The starting design was a 119-residue nanobody set against a bacterial Rho RNA-BD domain-containing protein, whose sequence here may cover just one domain. Its CDR1, CDR2 and framework lay along a helix of the target and the neighbouring loops, while CDR3 reached over to an acidic strand. All structures and binding outcomes below were computed rather than measured.

Target sequence: MTAITPDMPTMQLLKIANDNHVGAIQLSEQDRAFLITILKEKAQDELEYGEEVEFEKVRLVRRVTGAVSIFFEKDEPPKPAKKKAAAEG

Starting nanobody: QVQLAETGGGLVQPGGARTLSCAASESVSSLDTIGWYRQAPGKPRELVAEIYDNGSLRYGDSLKGRFTISRDNAANTVNLQMNNLAPEDTALYYCNAVKRVRRRFNPYWGQGTQVTVSS

A model of the two together, with the target as the first chain:
């Protein structure tokens, strides 16, 4: 019963994608493909080059080249990451 | 920074009804989403119902039209009316909200309220 339309705000689409990824909802194969397509269009229209937006386990990326990608983290809990300061620039 | 508090859980007989309420520490109208998820033991957390900031609603697929979500701005709560409850509805029910903070959308969760449906 999850509606997916191109005019939905990007955050709502990201939340739907995350819910599907973690099993909180079950999208049909067709609806999931449509959602991915719309999210990539949103990234192309709304993100600056090199910008990303994320919600939970979903990351929407506009690379510095202009290419758009969507990434899903694994369902396993992420381990805490400690950033180390890079000594070189 | 958004605090959510659920009330209304408890023991219910099959066929019964119950209303859950979620109180938010901020105006519910200022949140990008607010709603309910549930998790039964050994199962993934699943969507029950949510309200977007534009007023549109989303319901989980397994509810069969038995649940209604509504916002009470005067009480600053979001309520879940559950009807015709069945043992399959037994779960820990969580209030969830999402709020934009700068360039991120942050999820917030309540502690959950247990609903147990048994004869």
């Amino acid at each position: 019963m999850t509606a997916i339309t191109p005019d939905m705000p990007t955050m709502q689409l990201l939340k739907i994608a995350n819910d599907n990824h973690v099993g909180a909802i079950q999208l049909s194969e067709q609806d999931r493909a449509f959602l991915i397509t719309i999210l990539k269009e949103k990234a192309q229209d709304e993100l600056e080059y090199g910008e990303e937006v994320e919600f939970e386990k979903v990351r929407l990326v506009r690379r510095v080249t202009g290419a758009v990608s969507i990434f899903f983290e694994k369902d396993e809990p992420p381990k805490p990451a400690k950033k180390k300061a890079a000594a070189e620039g | 920074q958004v605090q959510l508090a659920e009330t209304g859980g408890g023991l219910v007989q099959p066929g019964g009804a119950r209303t859950l309420s979620c109180a938010a520490s901020e105006s519910v109208s200022s949140l990008d989403t607010i709603g309910w998820y549930r998790q039964a033991p050994g199962k993934p957390r699943e969507l029950v119902a949510e309200i977007y900031d534009n007023g549109s609603l989303r319901y989980g697929d397994s509810l069969k039209g038995r649940f209604t979500i509504s916002r009470d701005n005067a009480a600053n709560t979001v309520n879940l009316q559950m009807n015709n409850l069945a043992p399959e509805d037994t779960a820990l029910y969580y209030c969830n909200a999402v709020k934009r903070v700068r360039r991120r959308f942050n999820p917030y969760w309540g502690q959950g309220t247990q609903v147990t449906v048994s004869s």

Numbering runs sequentially along each chain, with no antibody scheme applied. On the target's helix, Lys15 formed a salt bridge with the binder's Glu50, Asp19 formed one with the binder's Arg58, and both were hydrogen bonded to framework Tyr37. The target's Met11 and Phe55 offered a hydrophobic patch to CDR3, whose Arg103 and Arg104 paired with the strand's Glu51 and Glu54. Each trial was built on the best design so far, called the parent, and compared with it.

The first trial combined R104N and P107Y in CDR3, yielding a binder predicted to grip the target far less firmly than the parent. Arg104 had been paired with the target's Glu54, whereas the shorter, neutral asparagine found no lasting partner. Tyr107 kept proline's contacts with the target's Phe55 and Glu56 and added a hydrogen bond to the Glu56 backbone. Elsewhere, the binder's Thr33 and Asp61 lost touch with Met11 and Met1, respectively. The broken salt bridge was a plausible cost, but the two swaps could not be judged separately.

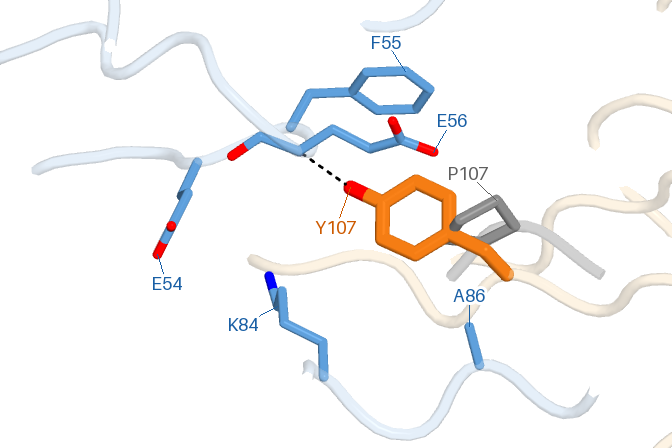
P107Y near the target's Glu54, Phe55 and Glu56, with the old side chain in gray, the new one in orange and target residues in blue. In every panel, a dashed line is a polar contact in that particular model; the description keeps to bonds found in a majority of the models.

Trial 2 was R58E in CDR2, which on this prediction would make binding much weaker. Arg58 had rested against the target's Thr2 and Ile16 and paired with Asp19, although it also lay near the like-charged Lys15. The variant could not be placed reliably on the target. Glutamate might have suited Lys15, but it would have replaced the attraction to Asp19 with repulsion.

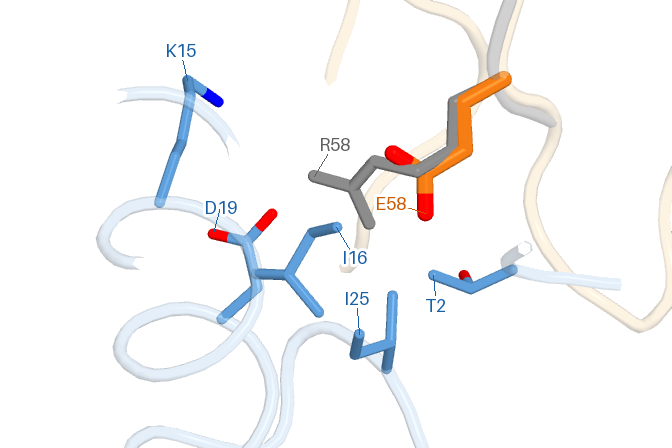
R58E laid onto the earlier design's pose, with the target's Thr2, Lys15, Ile16 and Asp19.

With R58I in trial 3, modelled binding deteriorated sharply versus the parent, and again no dependable pose emerged. Isoleucine could in principle have made a greasy contact with the target's Ile16, but it had neither the reach nor the charge to engage Asp19. This suggested that arginine supplied more than nonpolar bulk.

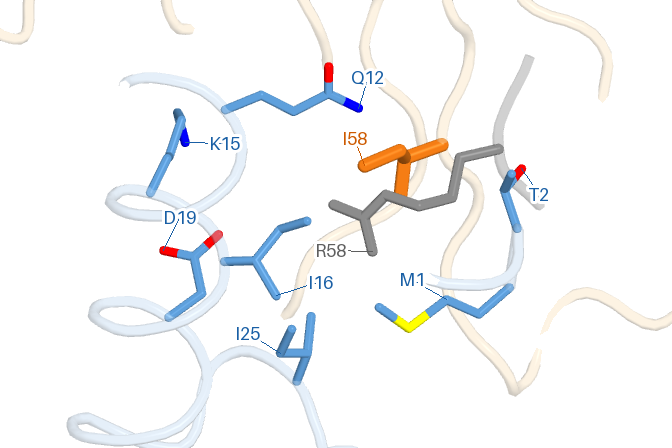
R58I with the target's Thr2, Lys15, Ile16 and Asp19.

Predicted binding after E50W, the CDR2 swap of trial 4, was far weaker. Glu50 had lain against the target's Lys15 and balanced its charge, at the price of sitting near the acidic Asp19. Tryptophan removed both the attraction and the repulsion and put a large ring into a polar cluster. With no trustworthy pose to inspect, lost charge pairing and crowding were both possible causes.

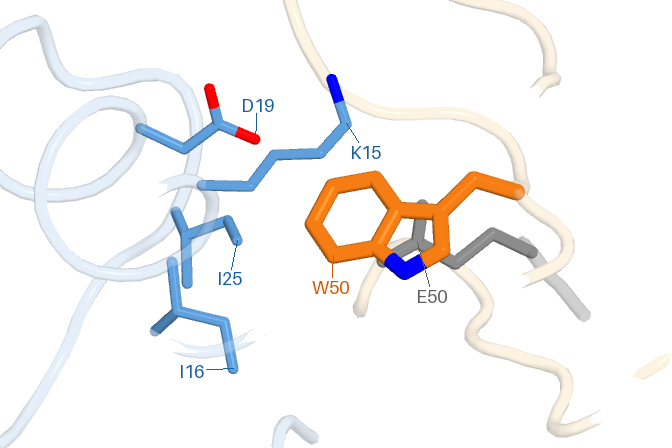
E50W beside the target's Lys15, Ile16, Asp19 and Ile25.

For trial 5, the model suggested that Y52L in CDR2 left affinity lower than before. Leucine still touched the target's Gln12, as tyrosine had, but the binder's Glu50 no longer fitted closely against Lys15. The broad aromatic ring may have helped seat CDR2 on the helix, though the contacts at position 52 itself did not explain the drop.

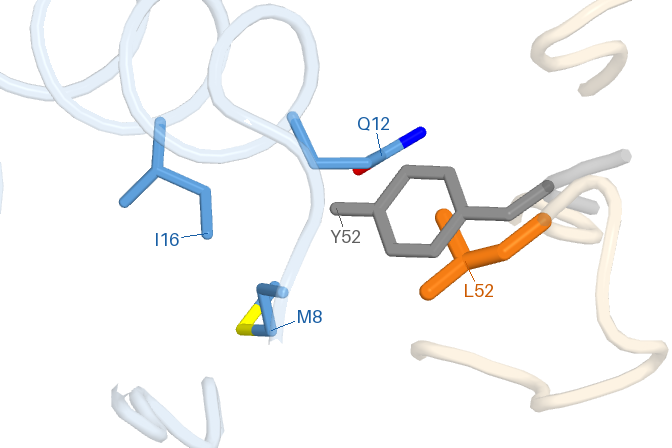
Y52L near the target's Met8, Gln12 and Ile16.

Trial 6 made P107L on its own, giving a binder expected to hold the target much less firmly than the parent. Proline had sat against the target's Phe55 and Glu56, and the leucine variant had no convincing placement. Leucine is ordinarily a reasonable neighbour for phenylalanine, so hydrophobicity alone seemed insufficient here. Its branched shape may have fitted poorly.

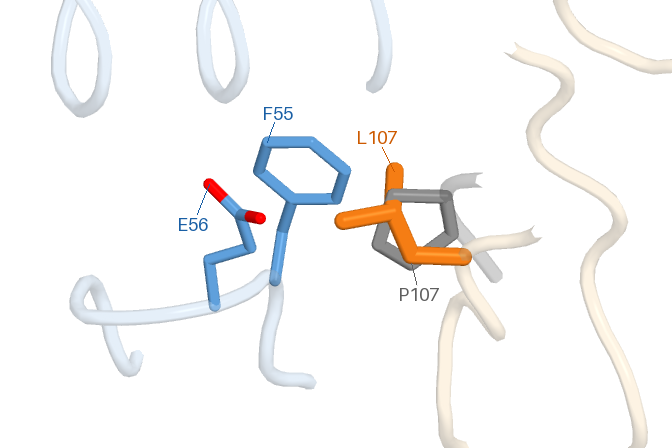
P107L next to the target's Phe55 and Glu56.

Trial 7 paired E50M with V98Y in CDR3, which by the prediction would weaken binding greatly. Methionine made no persistent target contact, so the salt bridge to Lys15 was gone. Val98 had touched the target's Lys15 and Phe55, while the larger tyrosine met Met11 and Phe55 and hydrogen bonded to Glu56. The nanobody shifted, bringing its Arg100 to the target's Glu51 and Val53 but separating its Tyr37 from Asp19. Either swap could have been responsible, since both gave up a contact with Lys15.

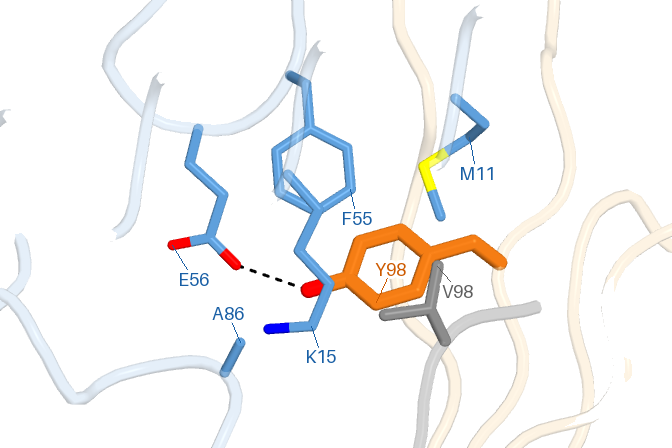
V98Y among the target's Met11, Lys15, Phe55 and Glu56.

Y52D and V98I came together in trial 8, and computed binding fell far below the parent's. No reliable complex was obtained. Aspartate removed the ring that had covered the target's Gln12 and added a negative charge near the binder's own Glu50. Isoleucine only enlarged valine by one carbon, but this pairing could not show whether that was tolerated.

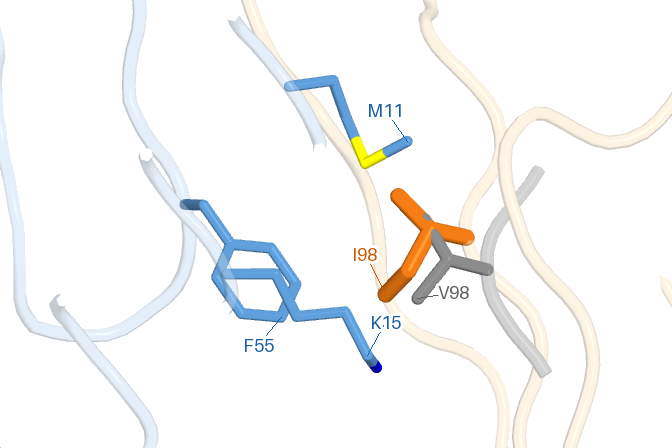
V98I with the target's Met11, Lys15 and Phe55.

After F105R in CDR3, trial 9, binding was predicted to be much weaker. Phe105 had nestled against the target's Met11 and Phe55, and the variant did not settle into a credible pose. Arginine might look attractive near an acidic strand, but this position faced sulfur and aromatic carbon. A charged group was probably a poor substitute for the ring there.

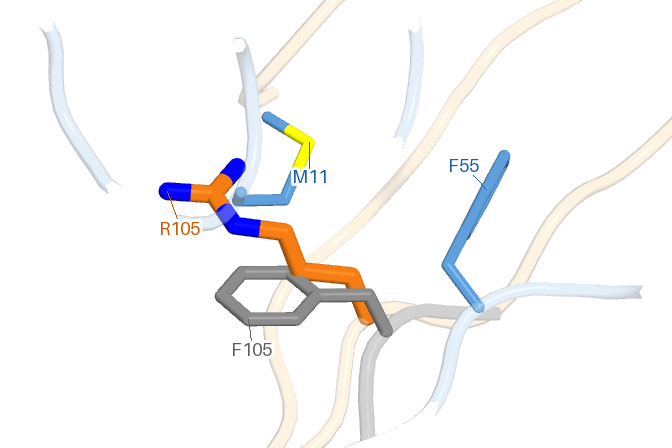
F105R laid onto the earlier design's pose, facing the target's Met11 and Phe55.

In trial 10, the model put affinity after V98R far lower than the parent's. Arginine touched the target's Met11 and Phe55 and formed a salt bridge with Glu56, but gave up valine's contact with Lys15. The pose moved, and although the binder's Arg100 gained a pairing with Glu51, its Tyr37 lost the hydrogen bonds to Lys15 and Asp19. As with tyrosine, a larger residue here seemed to reach Glu56 at the expense of the fit on the helix.

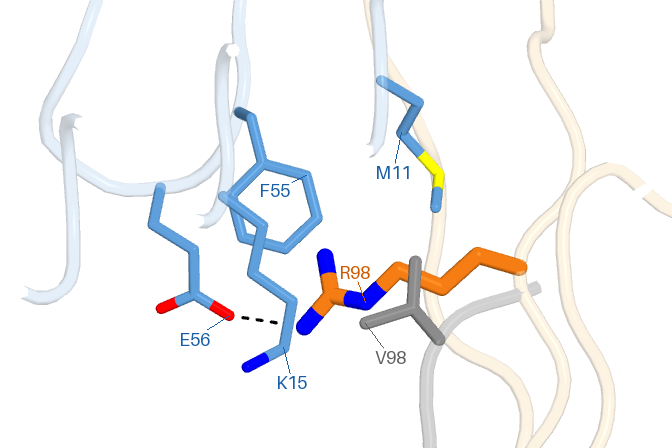
V98R with the target's Met11, Lys15, Phe55 and Glu56.

Trial 11, R58Q, produced a binder modelled to grip less firmly than the parent. Glutamine stayed against the target's Thr2 and hydrogen bonded to it, but lacked arginine's contacts with Ile16 and Asp19. In the shifted pose, the binder's Arg100 and Arg103 picked up contacts along the strand while Tyr37 left Asp19. A neutral polar group apparently made up for only part of what arginine did.

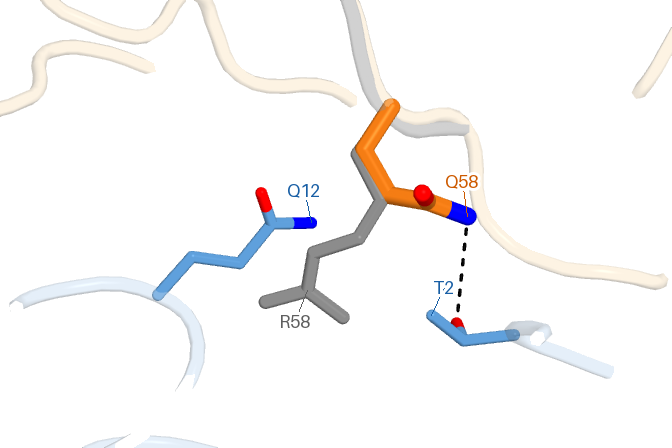
R58Q with the target's Thr2 and Gln12, the old binder laid onto the new pose.

R58S, in trial 12, would also make binding weaker according to the prediction. Serine merely grazed the target's Gln12. The nanobody moved so that its Tyr52 and Asn54 met Pro9, and Tyr37 lost its hydrogen bonds to Lys15 and Asp19. Acidic, hydrophobic and neutral polar replacements had all fallen short of Arg58, pointing to a need for a long, positive side chain that could reach Asp19.

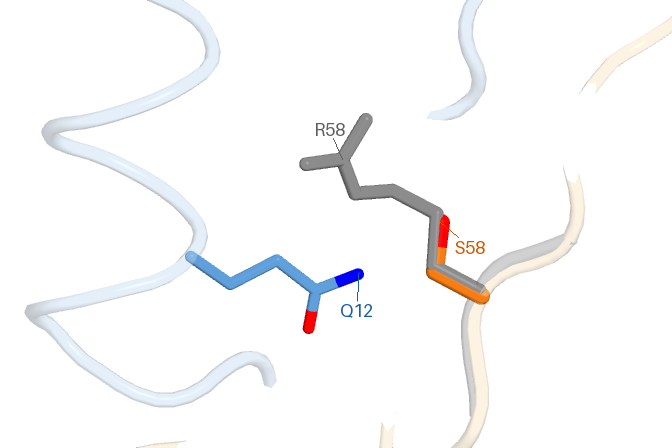
R58S near the target's Gln12, the old binder laid onto the new pose.

Trial 13 joined N54D in CDR2 with P107M, and predicted binding improved over the parent. Asn54 had only brushed the target's Gln12, whereas aspartate lay against Pro9. Met107 kept the contact with Phe55 but not with Glu56, and its flexible, unbranched chain may have fitted where leucine had not. The pose shifted, with the binder's Tyr52 reaching Pro9 and Met11 and its Arg100 pairing with Glu51, while Thr33 left Lys15 and Tyr37 left Asp19. Similar shifts had accompanied poorer designs, so the contacts did not readily explain the gain, and neither swap could take sole credit. Both were carried into the new parent.

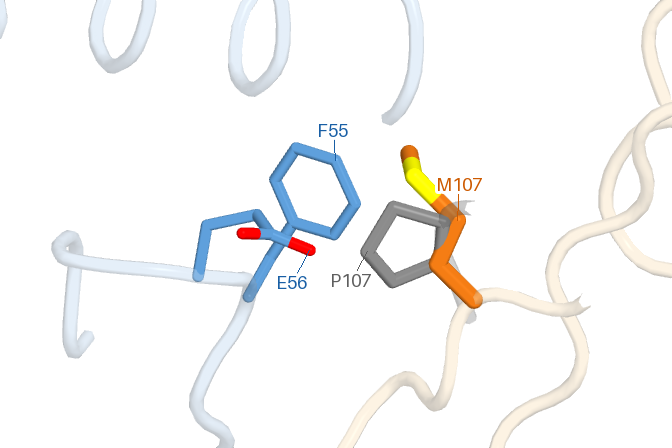
P107M beside the target's Phe55 and Glu56.

Binding after S56R in CDR2, trial 14, was computed to be stronger than in that parent. Serine had scarcely reached the target's Pro9. Arginine formed a salt bridge with Asp7, lay along Met8 and hydrogen bonded to Gln12, so its length and charge probably recruited a loop that serine could hardly use. The pose moved again, restoring the binder's Tyr37 to Asp19 and Thr33 to Lys15 while releasing Pro9. This swap was kept too.

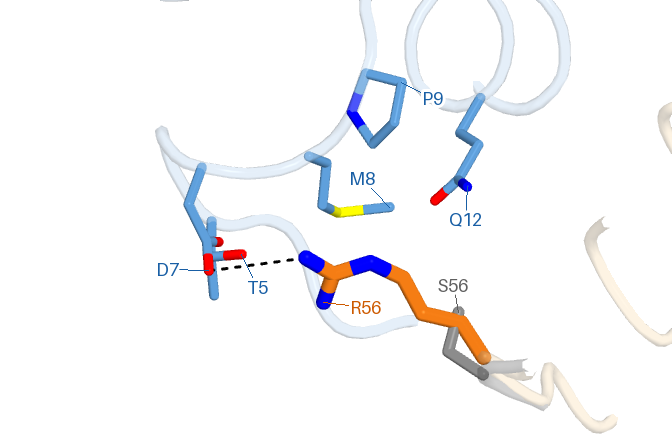
S56R with the target's Asp7, Met8, Pro9 and Gln12, the old binder laid onto the new pose.

For T33A in CDR1, trial 15, the model indicated higher affinity than before. Threonine had touched the target's Met11 and Lys15, while alanine made no consistent contact. However, the binder's Tyr52 regained Met11, Arg103 formed a backbone-to-backbone hydrogen bond with the target's Glu54, and Arg104 settled against that same glutamate. Trimming a branched side chain may have let the neighbouring loops sit closer. Ala33 joined the parent.

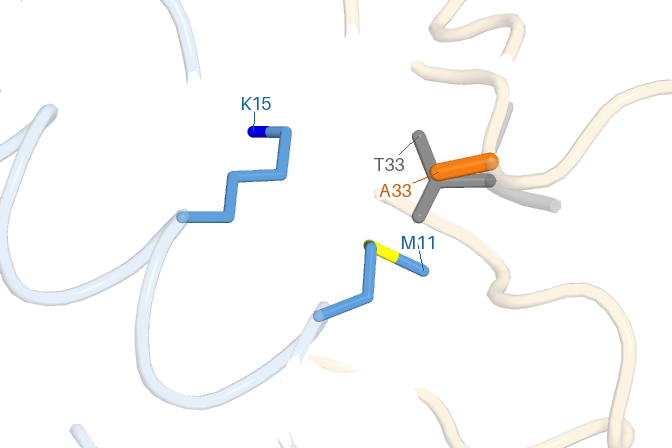
T33A near the target's Met11 and Lys15.

Trial 16 introduced D54L, yielding a binder predicted to hold on far less firmly than the parent. By then, the binder's Asp54 was hydrogen bonded to the target's Gln12. Leucine's side chain could not make that bond and found no stable contact of its own, and as the pose shifted, Arg56 came away from Met8. The position appeared to suit a small polar group, so aspartate stayed.

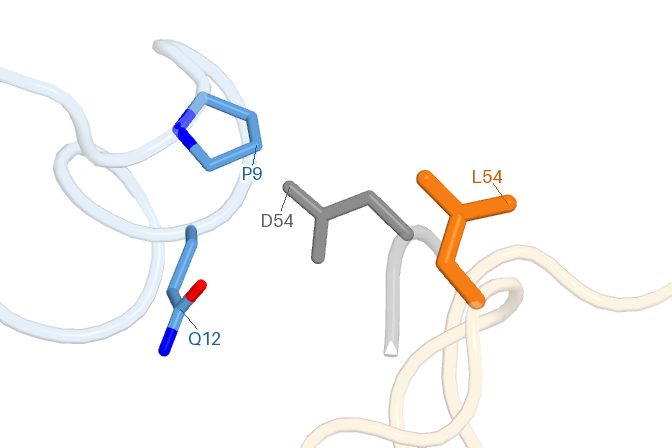
D54L near the target's Pro9 and Gln12.

The best design overall was the one from trial 15, carrying T33A, N54D, S56R and P107M. It was predicted to bind far better than the start, with a confidently modelled interface.

Final nanobody: QVQLAETGGGLVQPGGARTLSCAASESVSSLDAIGWYRQAPGKPRELVAEIYDDGRLRYGDSLKGRFTISRDNAANTVNLQMNNLAPEDTALYYCNAVKRVRRRFNMYWGQGTQVTVSS

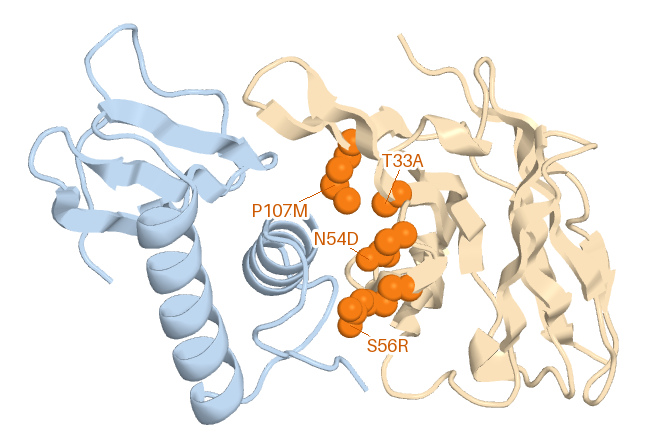
The whole final complex, with the target in pale blue, the binder in pale orange and the side chains that differ from the start as orange spheres.

On the target's helix, the predictions favored matching charge with charge: the binder's Glu50 for Lys15 and Arg58 for Asp19, with Tyr37 hydrogen bonding to both. Around the target's Gln12, they favored an aromatic ring at binder position 52 and a small polar residue at 54, plus a long, positive side chain at 56 to reach Asp7 and Met8. Position 33 did better with alanine than with threonine.

Around the target's Met11 and Phe55, the preferred CDR3 had a compact valine at 98, phenylalanine at 105 and, at least alongside Asp54, methionine at 107. Its Arg103 and Arg104 paired with the target's Glu51 and Glu54, and its backbone hydrogen bonded to Glu54 and Glu56. The framework's Leu47 and Asp61, never varied, held the target's backbone at Ala24 and the N-terminus. The predictions argued against removing the charges at 50 and 58, putting a large residue at 98 or arginine at 105, and using leucine at 52, 54 or 107, even where a hydrophobic neighbour made it look reasonable.